# Designing a minibinder against an FkbM family methyltransferase

The target was an FkbM family methyltransferase from Pseudomonadota.

Target sequence: MWLTEALAATLRPGMVFADVGANLGYFTLLAADLVGSQGRVHAFEPNPPIAGRLRRSVQVNGFAERVSLHECGLSDV

Starting binder: LRIVRRRRRRFRVGDRLVLRLIVEASDGRIHVYQKTLPEEEEREADYYMDILESIAEMLVEEEERARQ

This is the structural model for those sequences.
Amino acid sequence: MWLTEALAATLRPGMVFADVGANLGYFTLLAADLVGSQGRVHAFEPNPPIAGRLRRSVQVNGFAERVSLHECGLSDV
Amino acid sequence: LRIVRRRRRRFRVGDRLVLRLIVEASDGRIHVYQKTLPEEEEREADYYMDILESIAEMLVEEEERARQ
Repeated sequence: MWLTEALAATLRPGMVFADVGANLGYFTLLAADLVGSQGRVHAFEPNPPIAGRLRRSVQVNGFAERVSLHECGLSDV
Repeated sequence: LRIVRRRRRRFRVGDRLVLRLIVEASDGRIHVYQKTLPEEEEREADYYMDILESIAEMLVEEEERARQ
């Protein structure tokens, strides 16, 4: 089973997904599509330039309302 | 809001290790927390699983979105 298919088999509308180490947002955007308008995605990306590009991608794809971007370092949790 | 149930999973997809924490919150919603590691970082898996647990507690029990 490919990673994309594994995620699609797991996420359903209304679920909450957290992409820890979201990078350029491939799984963040896929999850946002899968969980739908009633779901939520939390993306954790501590690298500011990468997080900035992820934020733009989230906005361009129309997912700004369901995706929360967290730029904090993971050791801070 | 509280965590009612949690399940840890670890599985491989190609050359990557997938760490997944599945959480049922007290409002009935399912939360999925995921971190993907390259296979050469497998010895860090327990550390990252602890991070997923901490994020889940932050987002479900204390985070602004989870407040009731």

All structures and binding outcomes here were computed predictions, and none was tested by experiment.

## 1. R20A/H31F

With R20A/H31F, computed binding went down, and the starting design remained the parent. Binder Arg20, on strand 2, had hydrogen-bonded to target Thr10, while His31, on strand 3, had rested against target Val16. The variant could not be placed reliably on the target, so contacts could not explain the loss.

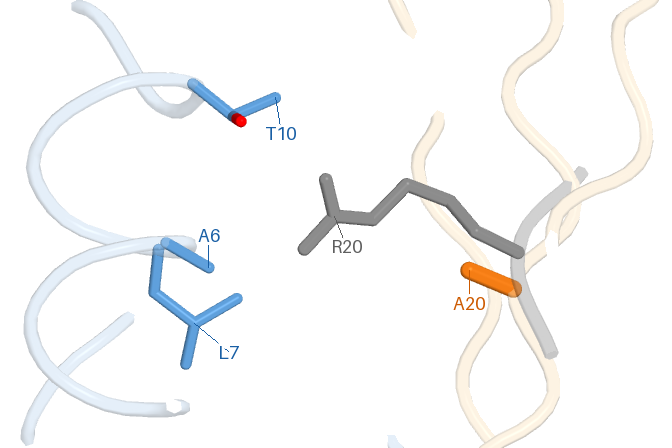
R20A near target Ala6, Leu7 and Thr10, with the old side chain gray, the new one orange and target residues blue. The close-ups each come from a single predicted structure, whose polar contacts are dashed; some don't hold up in repeat predictions, and the text doesn't count them.

## 2. I55V

I55V scored about level with the parent and was not kept. From the binder's helix, Ile55 had met target Val20, Phe44 and Val77. The shorter valine retained Phe44 and Val77, apparently enough hydrophobic contact for this site.

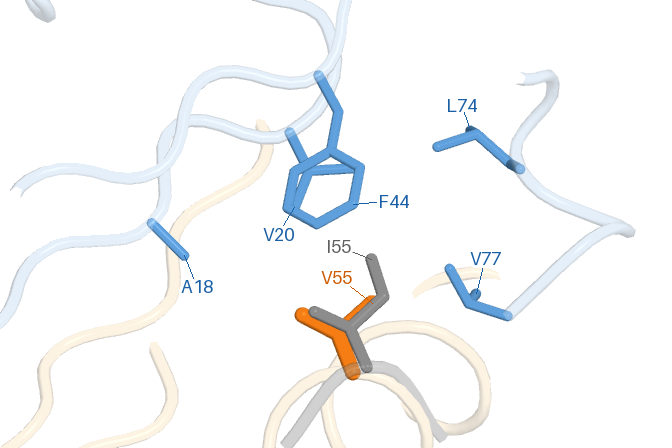
I55V with target Val20, Phe44 and Val77.

## 3. R16K/I51L

R16K/I51L left computed binding essentially unchanged, and the parent stayed. Neither residue at binder position 16 engaged the target consistently. In the helix, Leu51 lay against target Leu74 as isoleucine had, although binder Met58 lost contact with target Phe44.

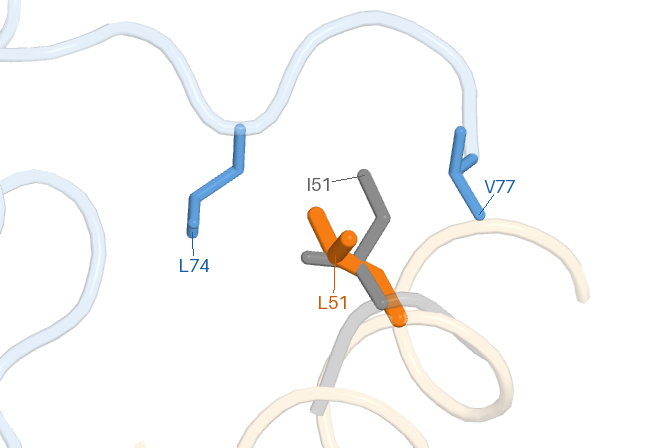
I51L beside target Leu74 and Val77.

## 4. Y33V/I55V

Y33V/I55V scored far above the parent and replaced it. Binder Val33, on strand 3, kept tyrosine's contact with target Ala18, and Val55 met target Val20 and Phe44. Binder Arg29 gained packing against target Val16, as did binder Val32 against target Thr10.

Since I55V alone had been neutral, Y33V was the likely source of the gain. A compact, β-branched residue favors strand geometry and may have let the chains settle closer.

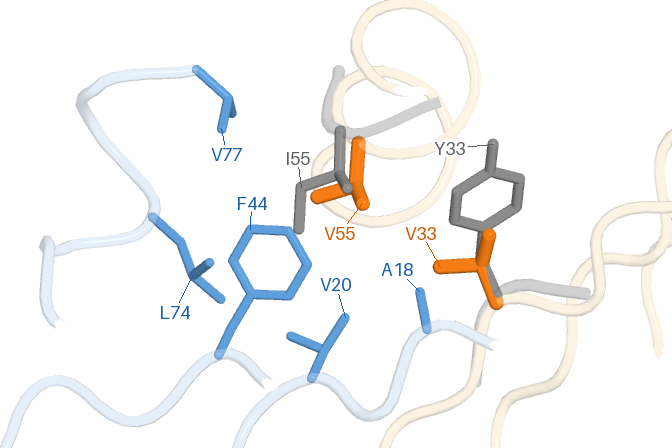
Y33V/I55V with target Ala18, Val20 and Phe44.

## 5. V13G

Computed binding went up sharply with V13G, and this variant became the parent. Binder Val13, on strand 1, had touched target Leu3, whereas glycine made no lasting contact. The contacts did not explain the gain, though glycine may have relieved crowding or backbone strain.

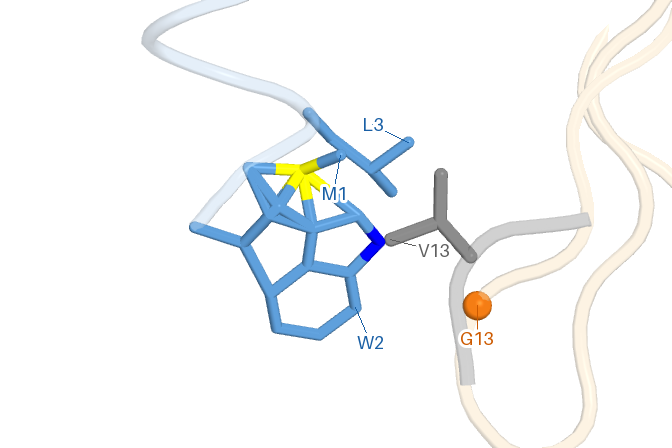
V13G near target Met1, Trp2 and Leu3.

## 6. R20M

R20M was computed to be neutral and was not adopted. Methionine gave up the hydrogen bond to target Thr10 and only grazed target Leu3, Leu7 and Thr10. New contacts may have compensated: binder Ile22 packed against Thr10, and binder Gln34 hydrogen-bonded to target Asp19.

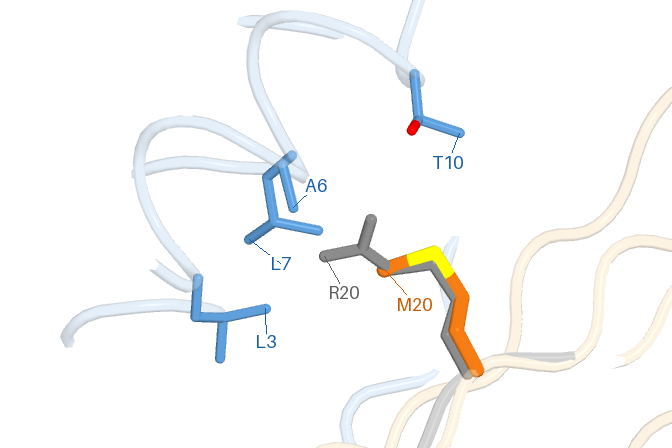
R20M with target Leu3, Leu7 and Thr10.

## 7. V18R/Q34S

V18R/Q34S scored below the parent and was dropped. On binder strand 2, Val18 had covered target Leu3, but arginine met target Phe27 instead. Binder Ser34 preserved glutamine's contact with target Phe17 and its backbone hydrogen bonds to target Ala18 and Val20. Either a charge among nonpolar residues or the smaller serine could have been costly, despite new contacts from binder Glu63.

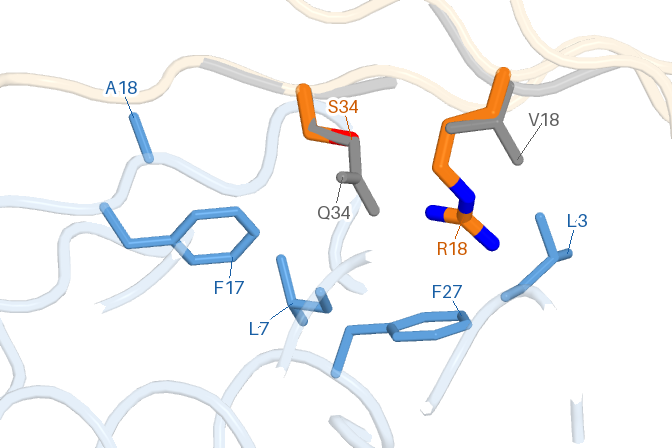
V18R/Q34S with target Leu3, Phe17 and Phe27.

## 8. R29N/K35R

R29N/K35R was computed to be unfavorable, so the parent stood. On binder strand 3, Asn29 merely brushed target Gly14, Met15 and Val16, losing arginine's firmer contact with Val16. Binder Arg35 kept lysine's contact with target Val20 and added Leu74, while binder Val55 lost target Val77. Asparagine's short reach was one plausible cause.

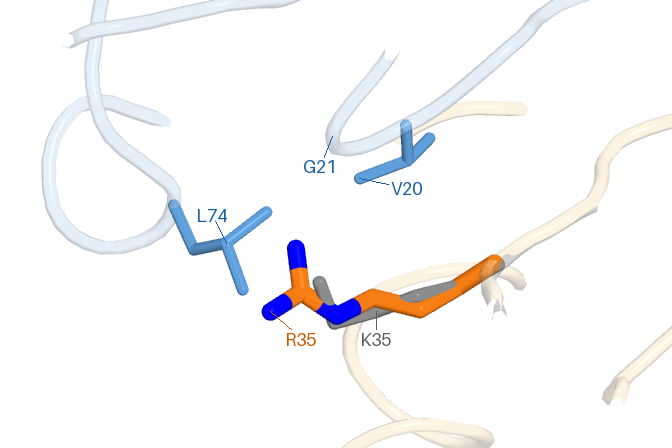
K35R with target Val20, Gly21 and Leu74.

## 9. I30L/Q34S

For I30L/Q34S, computed binding went down steeply, and neither substitution was kept. Binder Leu30 still lay against target Met15 and paired with the backbone of target Val16, and Ser34 retained glutamine's partners. The contacts therefore offered no explanation. Both new residues favor strands less than those they replaced, which may have mattered.

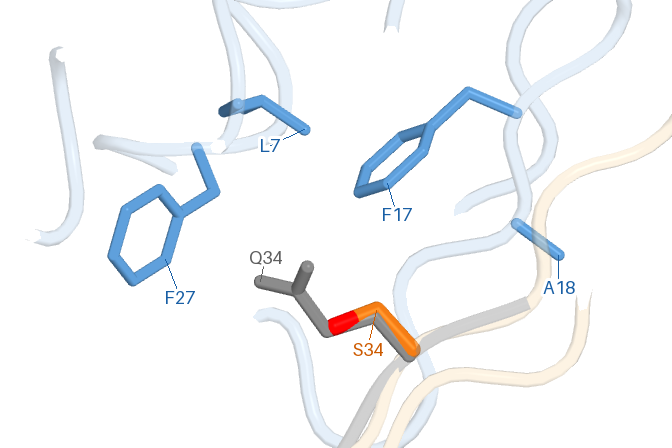
Q34S with target Leu7, Phe17, Ala18 and Phe27.

## 10. G13V/Q34V

G13V/Q34V scored far below the parent and was discarded. Binder Val13 touched target Trp2, and Val34 kept the contacts of glutamine, but binder Arg20 and Val32 both lost target Thr10. Undoing the favorable V13G could have accounted for much of the decline, leaving the effect of Q34V uncertain.

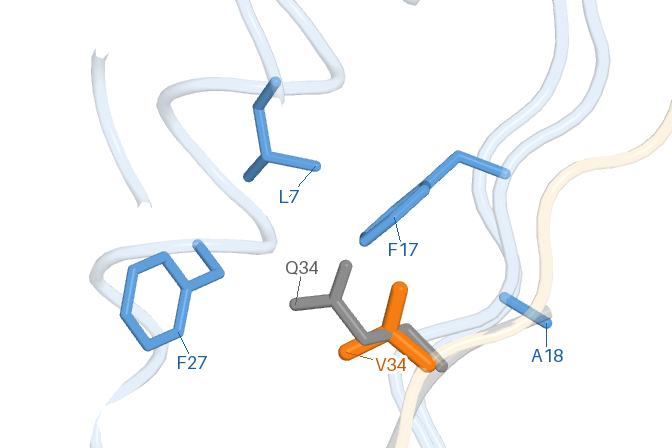
Q34V with target Leu7, Phe17, Ala18 and Phe27.

## 11. R12L

R12L was computed to be unfavorable and was not carried forward. At this position on binder strand 1, both arginine and leucine only skimmed target Trp2. The loss had no evident cause at the interface.

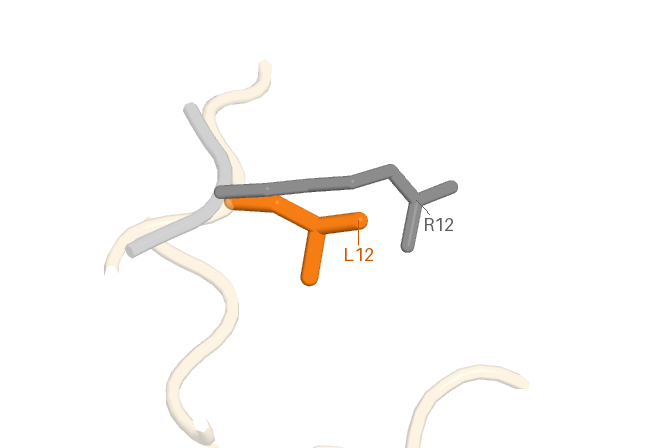
R12L, with no target residue close enough to be drawn.

## 12. R20M/I51V

Computed binding held steady with R20M/I51V, and the parent was retained. Binder Met20 again gave up the hydrogen bond to target Thr10, while the Ile22 and Gln34 contacts of variant 6 returned. Binder Val51 still reached target Leu74, although binder Val55 lost target Val77. Position 51 thus seemed to accept several aliphatic shapes.

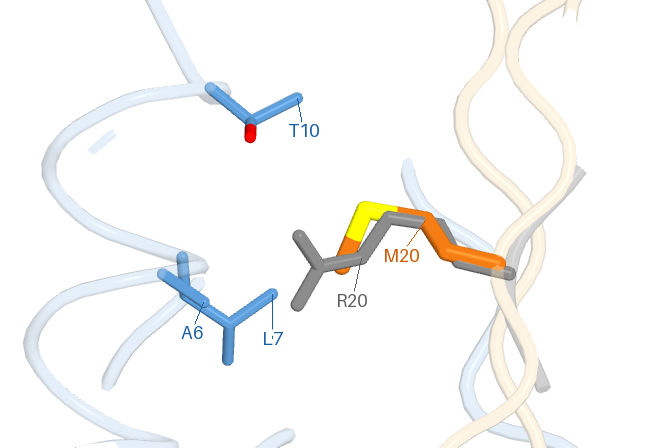
R20M near target Ala6, Leu7 and Thr10.

## 13. R29H/I30L

With R29H/I30L, computed binding went down, and the variant was set aside. Binder His29 lacked arginine's contact with target Val16, and binder Val32 lost target Thr10. Leu30 maintained the contacts of isoleucine. The result fitted a need for reach at position 29, but I30L had also appeared in an unfavorable pair before.

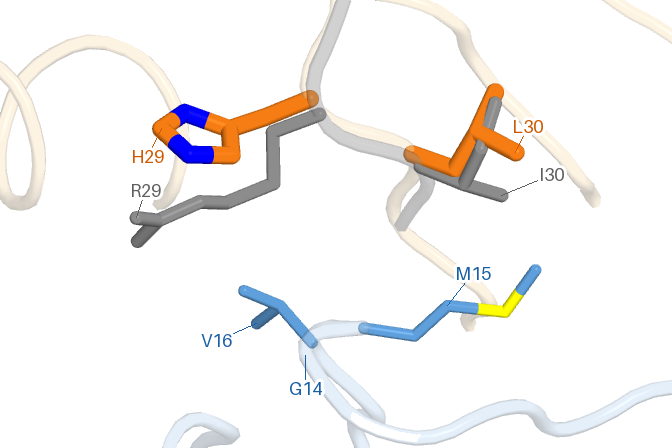
R29H/I30L with target Gly14, Met15 and Val16.

## 14. F11I/H31Y

F11I/H31Y scored above the parent and took its place. On binder strand 1, Phe11 had lightly touched target Leu3, and isoleucine brushed both Trp2 and Leu3. Binder Tyr31 lay against target Val16 as histidine had, and binder Glu63 gained a hydrogen bond to target His42. Tyrosine's larger ring may have covered Val16 better, but neither substitution was tested alone.

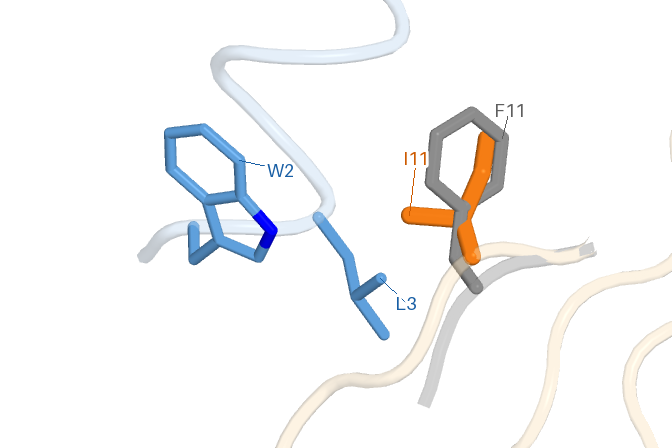
F11I near target Trp2 and Leu3.

## 15. I22L/E63M

I22L/E63M made little difference to computed binding and was not kept. Binder Leu22, like isoleucine, only grazed target Thr10. In the binder's helix, Met63 lost glutamate's hydrogen bond to target His42 and most of its contact with target Val16, suggesting that these interactions were dispensable.

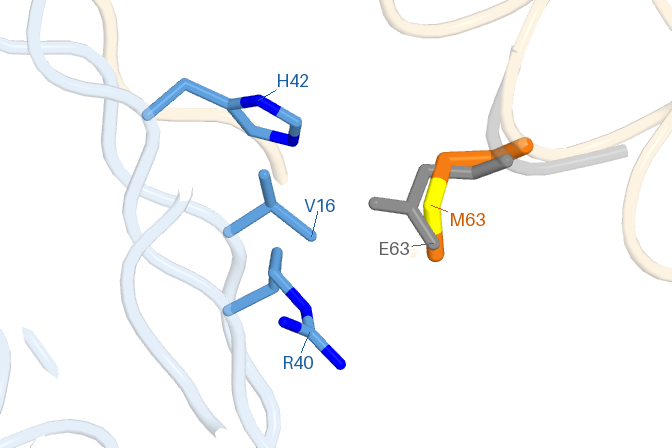
E63M with target Val16, Arg40 and His42.

## 16. V55I

V55I scored about even with the parent, so valine stayed. Both binder residues met target Val20, Phe44 and Val77, and a new salt bridge from binder Glu63 to target Arg40 brought no net gain. This supported crediting Y33V in variant 4.

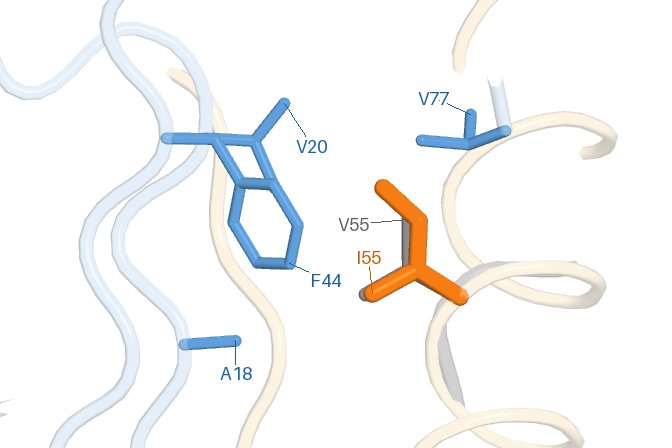
V55I with target Val20, Phe44 and Val77.

## 17. R29Y/I30K

R29Y/I30K was computed to be unfavorable, leaving the parent in place. Binder Arg29 had lain against target Val16 and hydrogen-bonded to the backbone of target Gly14 and Gln38, whereas tyrosine held no stable contact. Binder Lys30 kept isoleucine's contacts with target Met15 and Val16. Losing arginine's long, hydrogen-donating side chain probably contributed, though the lysine could also have been costly.

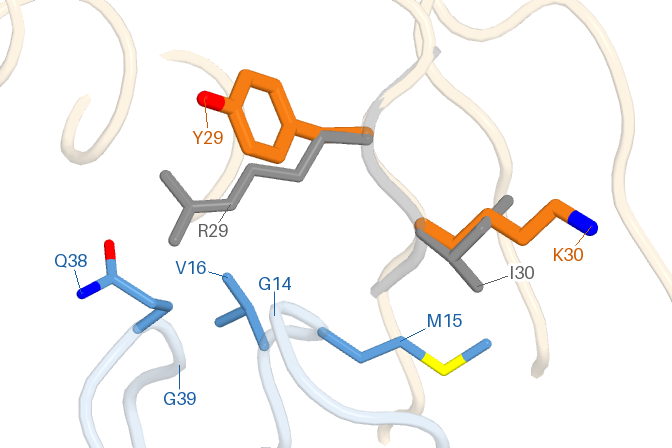
R29Y/I30K with target Gly14, Met15, Val16 and Gln38.

## 18. V32E/K35P

Computed binding went down sharply with V32E/K35P, which was rejected. Binder Val32 had nestled against target Thr10, Leu11 and Phe17 and paired with the backbone of target Val16 and Ala18, while Lys35 had touched target Val20. The variant yielded no reliable bound structure. Glutamate may have put a charge in a largely nonpolar site, and proline may have distorted the strand.

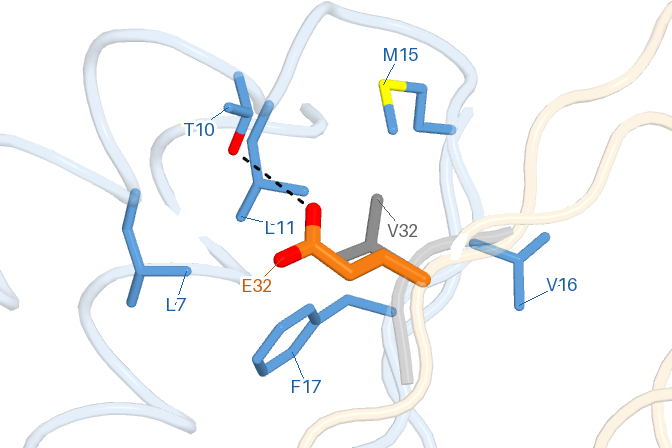
V32E with target Thr10, Leu11, Val16 and Phe17.

## The final design

Variant 14 was the best overall. It carried F11I, V13G, H31Y, Y33V and I55V, and its computed binding was far above that of the starting design, with a confidently predicted interface.

Final binder: LRIVRRRRRRIRGGDRLVLRLIVEASDGRIYVVQKTLPEEEEREADYYMDILESVAEMLVEEEERARQ

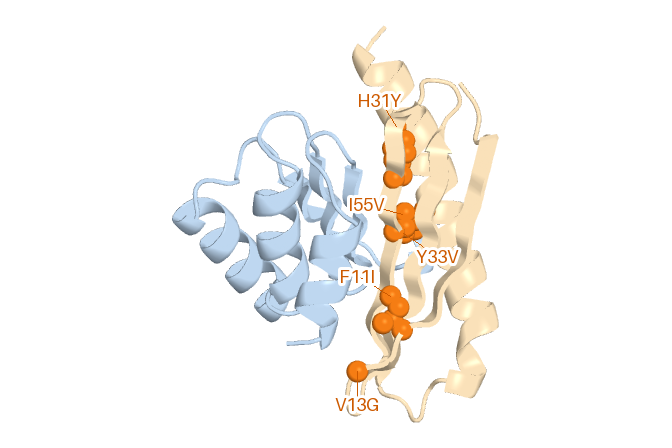
The final complex, with the target pale blue, the binder pale orange and side chains that differ from the start as orange spheres.

## What the predictions favored

The predictions favored a binder strand paired along the target's strand, with binder residues 30, 32 and 34 hydrogen-bonding to the backbone of target Val16, Ala18 and Val20. Compact Val33 suited target Ala18, nonpolar Val32 met target Leu11 and Phe17, and aromatic Tyr31 covered target Val16. Every variant replacing binder Arg29, Ile30 or Gln34 scored lower, although each contained a second substitution.

The binder's helix supplied hydrophobic side chains at positions 51, 52, 55, 58 and 59 for target Val20, His42, Phe44, Leu74 and Val77. Isoleucine and valine served equally at 51 and 55. Beside the target's first helix, the binder did best with glycine at 13, arginine at 12 and valine at 18, while position 20 accepted arginine or methionine.

The predictions argued against restoring tyrosine at binder position 33 or valine at 13, and against leucine at 12. Less certainly, they disfavored charges at 18 or 32 and proline in the pairing strand.